# Reworking a nanobody against a DJ-1/PfpI family protein

The target, a DJ-1/PfpI family protein from *Bacteroides thetaiotaomicron* (possibly one domain): MKQEILFILLKDFADWEGAYIAPYLNYGCGPDIESKYVVKTVSVTKAPVVSCGGFTVLPNYSIDDIPADYAGIVYLLD

The starting nanobody, numbered sequentially: QVQLQESGGGLVQAGGSLRLSCAASGNIDNVLFEGWYRQAPGKEREFVAGILRGTSTYYADSVKGRFTISRDNAKNTVYLQMNSLKPEDTAVYYCAVLVIGSGTFSRLSRYWGQGTQVTVSS

The predicted pose of the binder on its target:
């Protein structure tokens, strides 16, 4: 079972702050090596959030429905 | 640790007003969200109003235009001004604070007050 790393995404979040780390967490270190992590996104509500770069992201969770057993938080500042 | 103390609840007639206060103390350096929630007998707790990072406000549709959330930064106190109260607003009101830990790979911590009863008679 993969451990969830939660990225907190607020309005105008900085795309570049998460872009380096997220692929490593999701894919690990090679095509035949399964990562033990999965990245999930969180915002205030489940409504779409737009990044500084203009990408629209649908959060996986709101702050009110975060699962109890996540591994950690990565906070992407605006 | 964060300690929250609510006050301002009570009995009021329909159409009346109350102001709830939530005073916060302890380690409050990284507050992400400050909110009011309510729970009526036999119902699940529901969101009422909140402040994101001390500036952006959010309201449930059922209270929009009647309730106003604000904060006093000097006192670390969040207020909920409740106007035009209706019997359906009767509930225990809880304040909650969501704090994000410092450093990489941090944790979110949610703290609750004890709750304050609001009763609106017809």

All structures and outcomes here are computed rather than measured, so real binding may differ.

## Round 1

The binder swaps are p.Leu52Phe, p.Leu98Arg and p.Phe105Tyr. Leu52 touches target Leu10 and Val44, Leu98 meets target Ile63, and Phe105 meets target Ile5 and Val74.

Once they are made, the binder is predicted to grip far more loosely. No reliable pose emerges, though arginine's charge may suit nonpolar Ile63 poorly. The starting design remains the baseline.

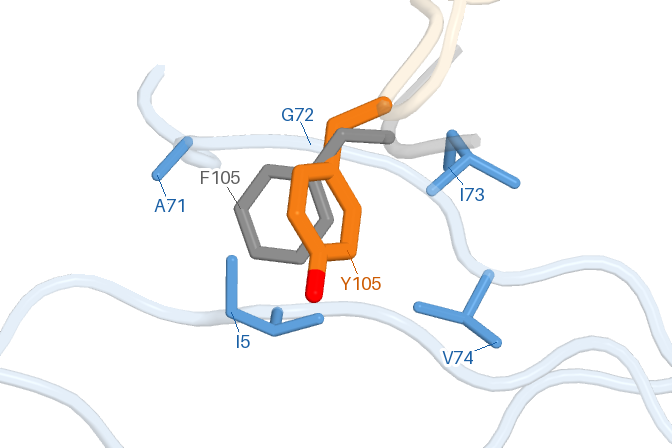
The p.Phe105Tyr swap near target Ile5 and Val74, with the old side chain gray, the new orange and target residues blue. Here and below, any dashes link polar atoms that lie close in one sampled model; the text counts only contacts that most of the models share.

## Round 2

Next come p.Ser56Asp and p.Ile100Pro. Ser56 has no steady partner, while Ile100 rests against target Tyr75.

The mutant's predicted binding is enhanced, making it the baseline. Asp56 lies against target Lys11 and hydrogen-bonds to its backbone, while Pro100 grazes target Ile73 and Tyr75. The added bond may help, as may proline's stiffening of CDR3.

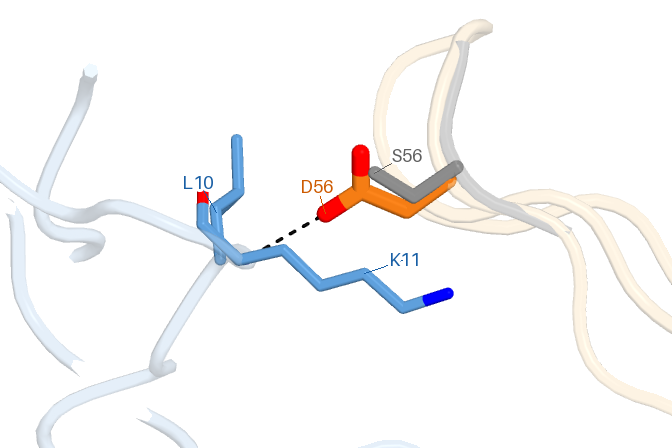
The p.Ser56Asp swap near target Leu10 and Lys11, with the old binder overlaid on the new pose.

## Round 3

Here p.Pro100Ala replaces that proline, and p.Leu108Gln replaces a leucine contacting target Tyr70 and Ile73.

This form is expected to grip less tightly, so the baseline stays. Gln108 contacts target Ala68 and Tyr70, but binder Arg107 loses its hydrogen bonds to both. Ala100 makes only faint contact. A rearranged CDR3 may be the cost.

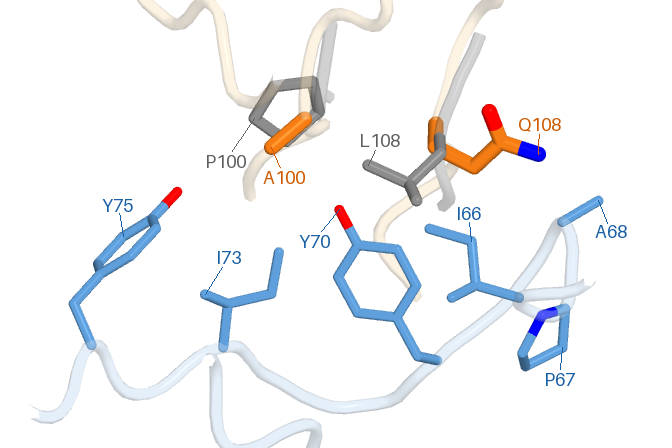
The p.Leu108Gln and p.Pro100Ala swaps near target Ala68, Tyr70 and Ile73, with the old binder overlaid.

## Round 4

This round combines p.Arg53Leu, p.Thr104Ser and p.Ser106Arg. Arg53 touches target Leu10, Thr104 has no steady contact, and Ser106 shares a backbone hydrogen bond with target Ile73.

Together they strengthen predicted binding and join the baseline. Leu53 covers target Ile8, Leu10 and Tyr75, a hydrophobic patch that plausibly prefers leucine to a charge. Arg106 bonds to the backbones of target Tyr70 and Ala71, and binder Arg107 gains a salt bridge to target Asp69. Ser104 remains unengaged.

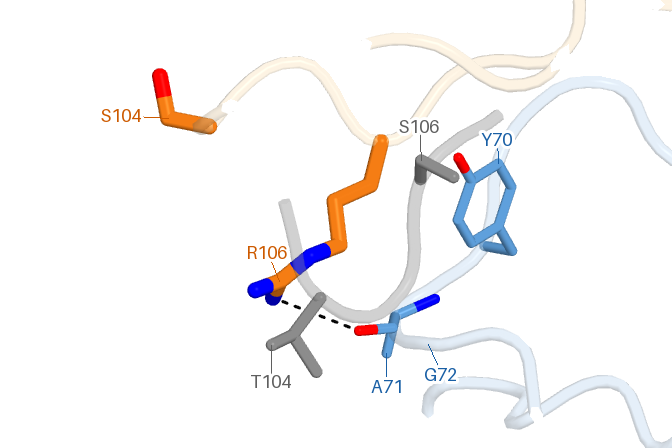
The p.Ser106Arg and p.Thr104Ser swaps with target Tyr70 and Ala71, with the old binder overlaid.

## Round 5

The swaps are p.Phe33Ser and p.Leu52Ala. Both old residues touch target Val44 and Ile63, and Leu52 also reaches target Ile8 and Leu10.

With these made, the modelled grip is far looser, and the baseline stands. There is no dependable pose, but the smaller side chains probably leave this nonpolar surface uncovered.

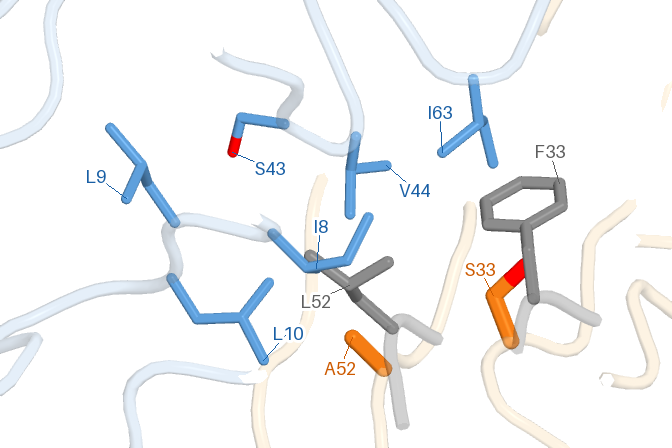
The p.Leu52Ala and p.Phe33Ser swaps near target Ile8, Val44 and Ile63.

## Round 6

Now p.Phe33Tyr alters the ring on target Val44 and Ile63, while p.Arg106Asn replaces the arginine on target Tyr70 and Ala71.

Predicted binding is roughly preserved, and the baseline is kept. Tyr33 retains both contacts, and Asn106 retains the backbone bond to target Tyr70, which apparently needs no arginine.

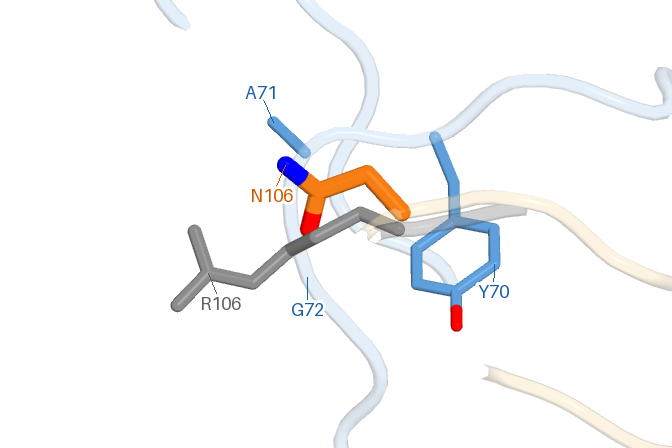
The p.Arg106Asn swap near target Tyr70 and Ala71.

## Round 7

This round pairs p.Thr57Asp with p.Pro100Met. Thr57's backbone bonds to target Lys11, and Pro100 now rests on target Ile73.

The resulting binder is predicted to grip less tightly and is set aside. Asp57 keeps its bond, but Met100 reaches target Leu76, and binder Gly101 and Arg106 lose their bonds to target Tyr70. Proline may hold the loop in shape.

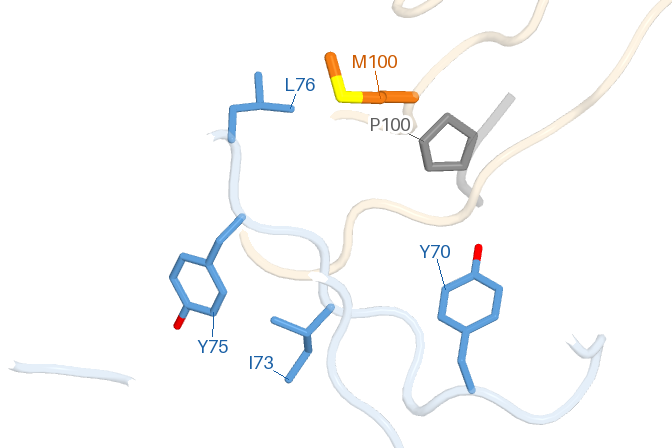
The p.Pro100Met swap near target Ile73 and Leu76.

## Round 8

Here p.Leu32Ile and p.Leu52Trp replace leucines that share target Ile8 and Ile63 as partners.

The pair greatly weakens computed binding, leaving no trustworthy pose and the baseline unchanged. Tryptophan's bulk or isoleucine's branching near the backbone may spoil a close fit.

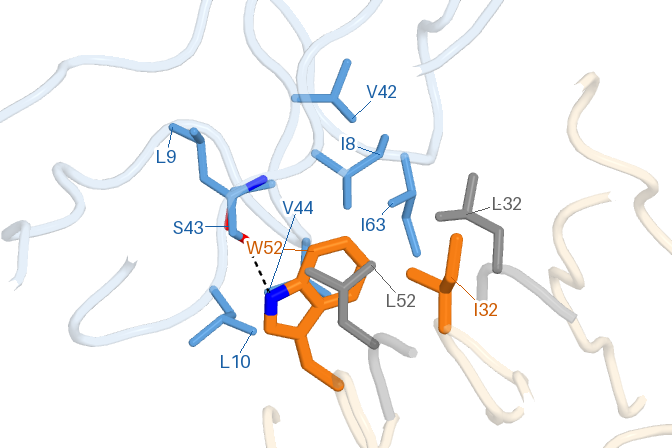
The p.Leu52Trp and p.Leu32Ile swaps near target Ile8, Leu10 and Ile63.

## Round 9

The swaps are p.Phe33Leu, p.Asp56Tyr and p.Tyr58Leu. Phe33 touches target Val44 and Ile63, Asp56 meets target Leu10 and Lys11, and Tyr58 meets target Lys11 and Val44.

Once they are in, the expected grip is far looser, so none is kept. With no credible pose the cause is uncertain, though losing the ring at binder position 33 is a candidate.

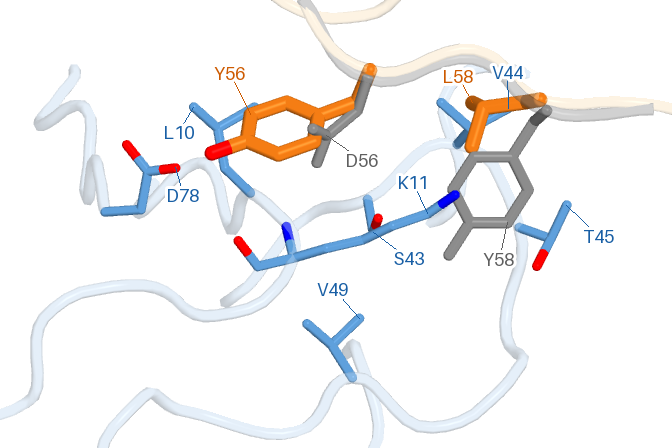
The p.Tyr58Leu and p.Asp56Tyr swaps, laid onto the earlier pose, near target Lys11 and Val44.

## Round 10

Next are p.Tyr58Gly, p.Leu98Phe and p.Arg106Pro. Tyr58 lies on target Lys11 and Val44, Leu98 on target Ile63, and Arg106 on target Tyr70 and Ala71.

The mutant's modelled binding is about the same, and the baseline stays. Phe98 and Pro106 keep those partners, although proline loses the hydrogen bonds. Gly58 hardly reaches the target, but new contacts from binder Phe47 to target Thr45 and Asp64 may compensate.

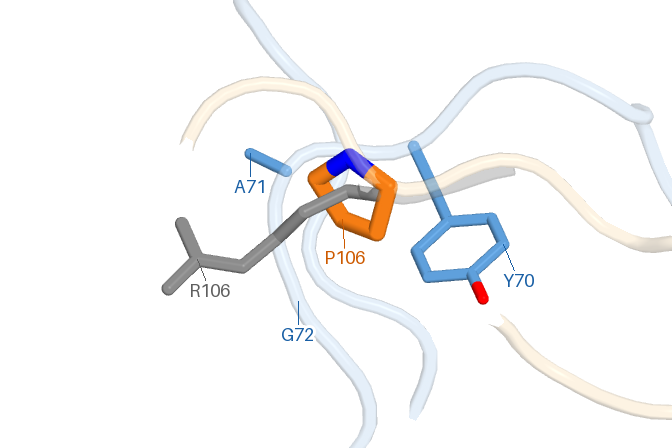
The p.Arg106Pro swap near target Tyr70 and Ala71.

## Round 11

Here p.Phe33Leu and p.Leu52Met change two residues covering target Val44 and Ile63.

This form is predicted to grip far less tightly, lacks a reliable pose and is dropped. Both replacements are hydrophobic, suggesting that shape also matters here.

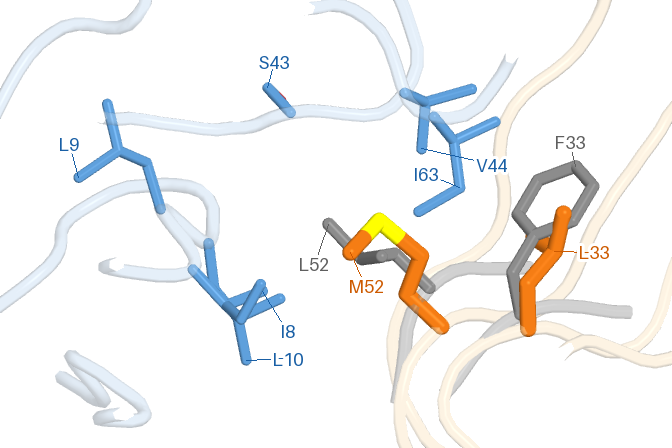
The p.Leu52Met and p.Phe33Leu swaps near target Leu10, Val44 and Ile63.

## Round 12

The swaps are p.Leu32Asp and p.Arg106Ile. Leu32 touches target Ile8 and Ile63, while Arg106 holds target Tyr70 and Ala71.

They weaken predicted binding and are not kept. Asp32 hydrogen-bonds to target Tyr75 instead, Ile106 shifts to target Ile73, and binder Arg107 loses its salt bridge. Lost hydrophobic packing or the displaced loop could be responsible.

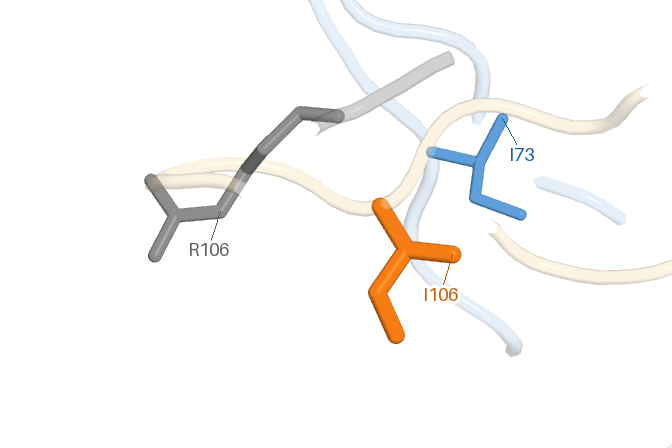
The p.Arg106Ile swap near target Ile73, with the old binder overlaid.

## Round 13

Now come p.Thr55Ile and p.Phe105Ser. Thr55 only brushes target Leu10, as Phe105 does target Tyr70.

With both made, the binder is expected to grip more tightly and becomes the baseline. Ile55 settles against target Leu10, while Ser105 remains peripheral. Isoleucine's added nonpolar surface is a likely reason, though neither swap is tested alone.

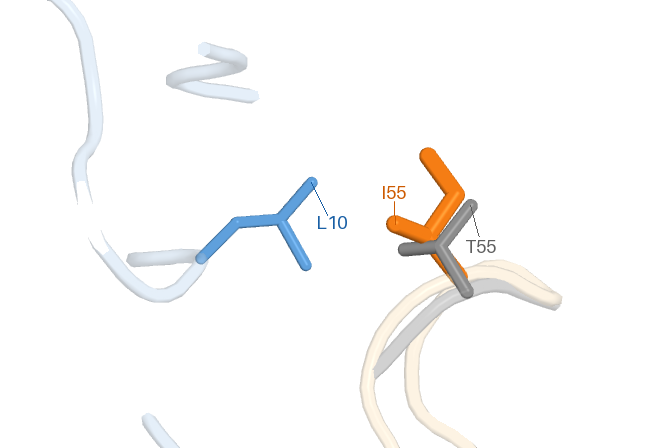
The p.Thr55Ile swap near target Leu10.

## Round 14

This round combines p.Leu53Phe and p.Leu108Gln. Leu53 covers target Ile8, Leu10 and Tyr75, and Leu108 sits against target Ile66, Ala68 and Tyr70.

Predicted binding is sharply diminished, with no dependable pose, so the baseline holds. Phenylalanine may crowd its patch, or polar glutamine may be a poor substitute for leucine's packing.

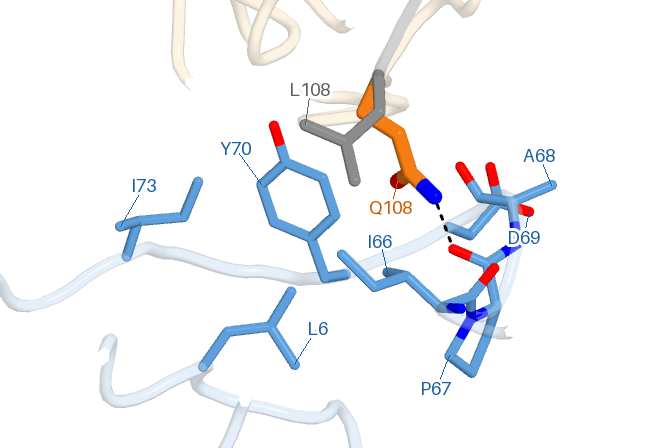
The p.Leu108Gln swap near target Ile66, Ala68 and Tyr70.

## Round 15

Here p.Leu108Arg replaces that same leucine, and p.Arg110Lys replaces an arginine hydrogen-bonded to target Ile63's backbone.

This form's computed grip is far weaker, and it is discarded. Arg108 bonds to target Ile66's backbone, but Lys110 only skims target Ile63 and Asp64, and binder Pro100 leaves target Ile73. The new bond apparently cannot offset these losses.

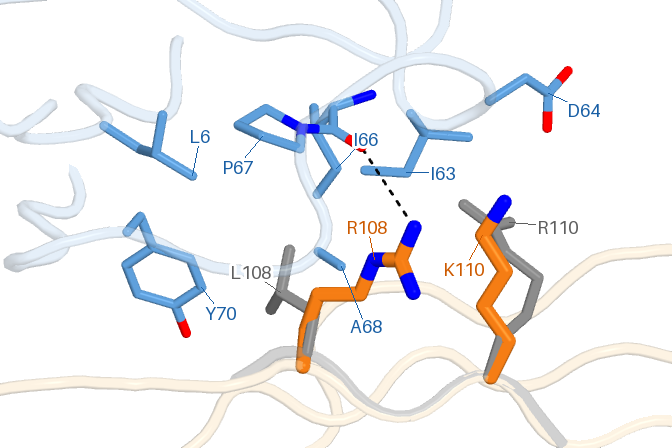
The p.Leu108Arg and p.Arg110Lys swaps near target Ile63, Ile66 and Tyr70.

## Round 16

The swaps p.Leu98Met and p.Arg110Ser change two residues that contact target Ile63.

They weaken modelled binding, so the baseline stands. Met98 touches target Ile63 and Ile66, but Ser110 has no steady partner, probably being too short to make arginine's bond.

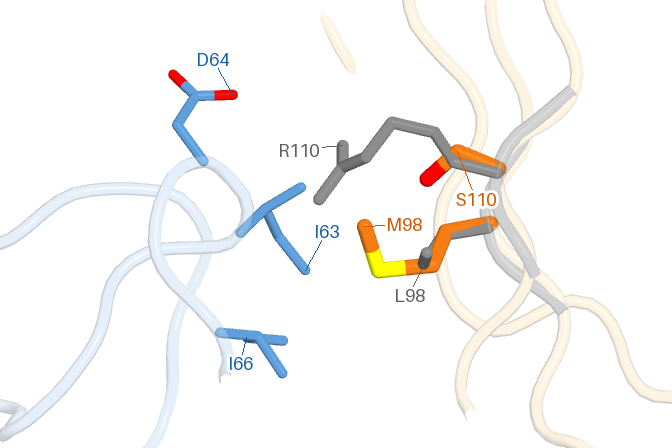
The p.Leu98Met and p.Arg110Ser swaps near target Ile63, Asp64 and Ile66.

## What the predictions favor

The best design overall comes from round 13: QVQLQESGGGLVQAGGSLRLSCAASGNIDNVLFEGWYRQAPGKEREFVAGILLGIDTYYADSVKGRFTISRDNAKNTVYLQMNSLKPEDTAVYYCAVLVPGSGSSRRLSRYWGQGTQVTVSS

It carries p.Arg53Leu, p.Thr55Ile, p.Ser56Asp, p.Ile100Pro, p.Thr104Ser, p.Phe105Ser and p.Ser106Arg. It is predicted to bind far better than the start, with moderate confidence in its interface.

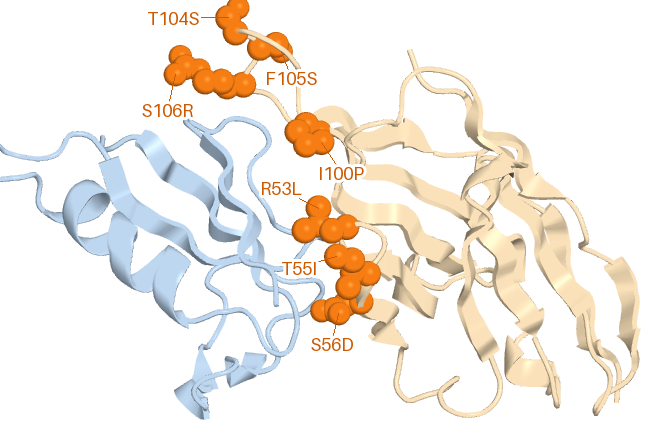
The whole final complex, with the target pale blue, the binder pale orange and changed side chains as orange spheres.

Because swaps always come in groups, individual preferences are inferred. The predictions favor closely fitted hydrophobic cover for target Ile8, Leu10, Val44 and Ile63: binder leucines at 32, 52 and 53, an aromatic ring at 33, isoleucine at 55 and a nonpolar residue at 98. Alongside these, they favor binder Asp56 against target Lys11, Pro100 shaping CDR3, Leu108 against target Ile66 and Tyr70, and Arg110 reaching target Ile63's backbone.

Binder positions 58 and 106 appear more forgiving. The changes to avoid, by these predictions, are reshaping Leu52, removing the ring at 33, replacing Pro100, shortening Arg110, and putting polar or charged side chains at 32, 98 or 108.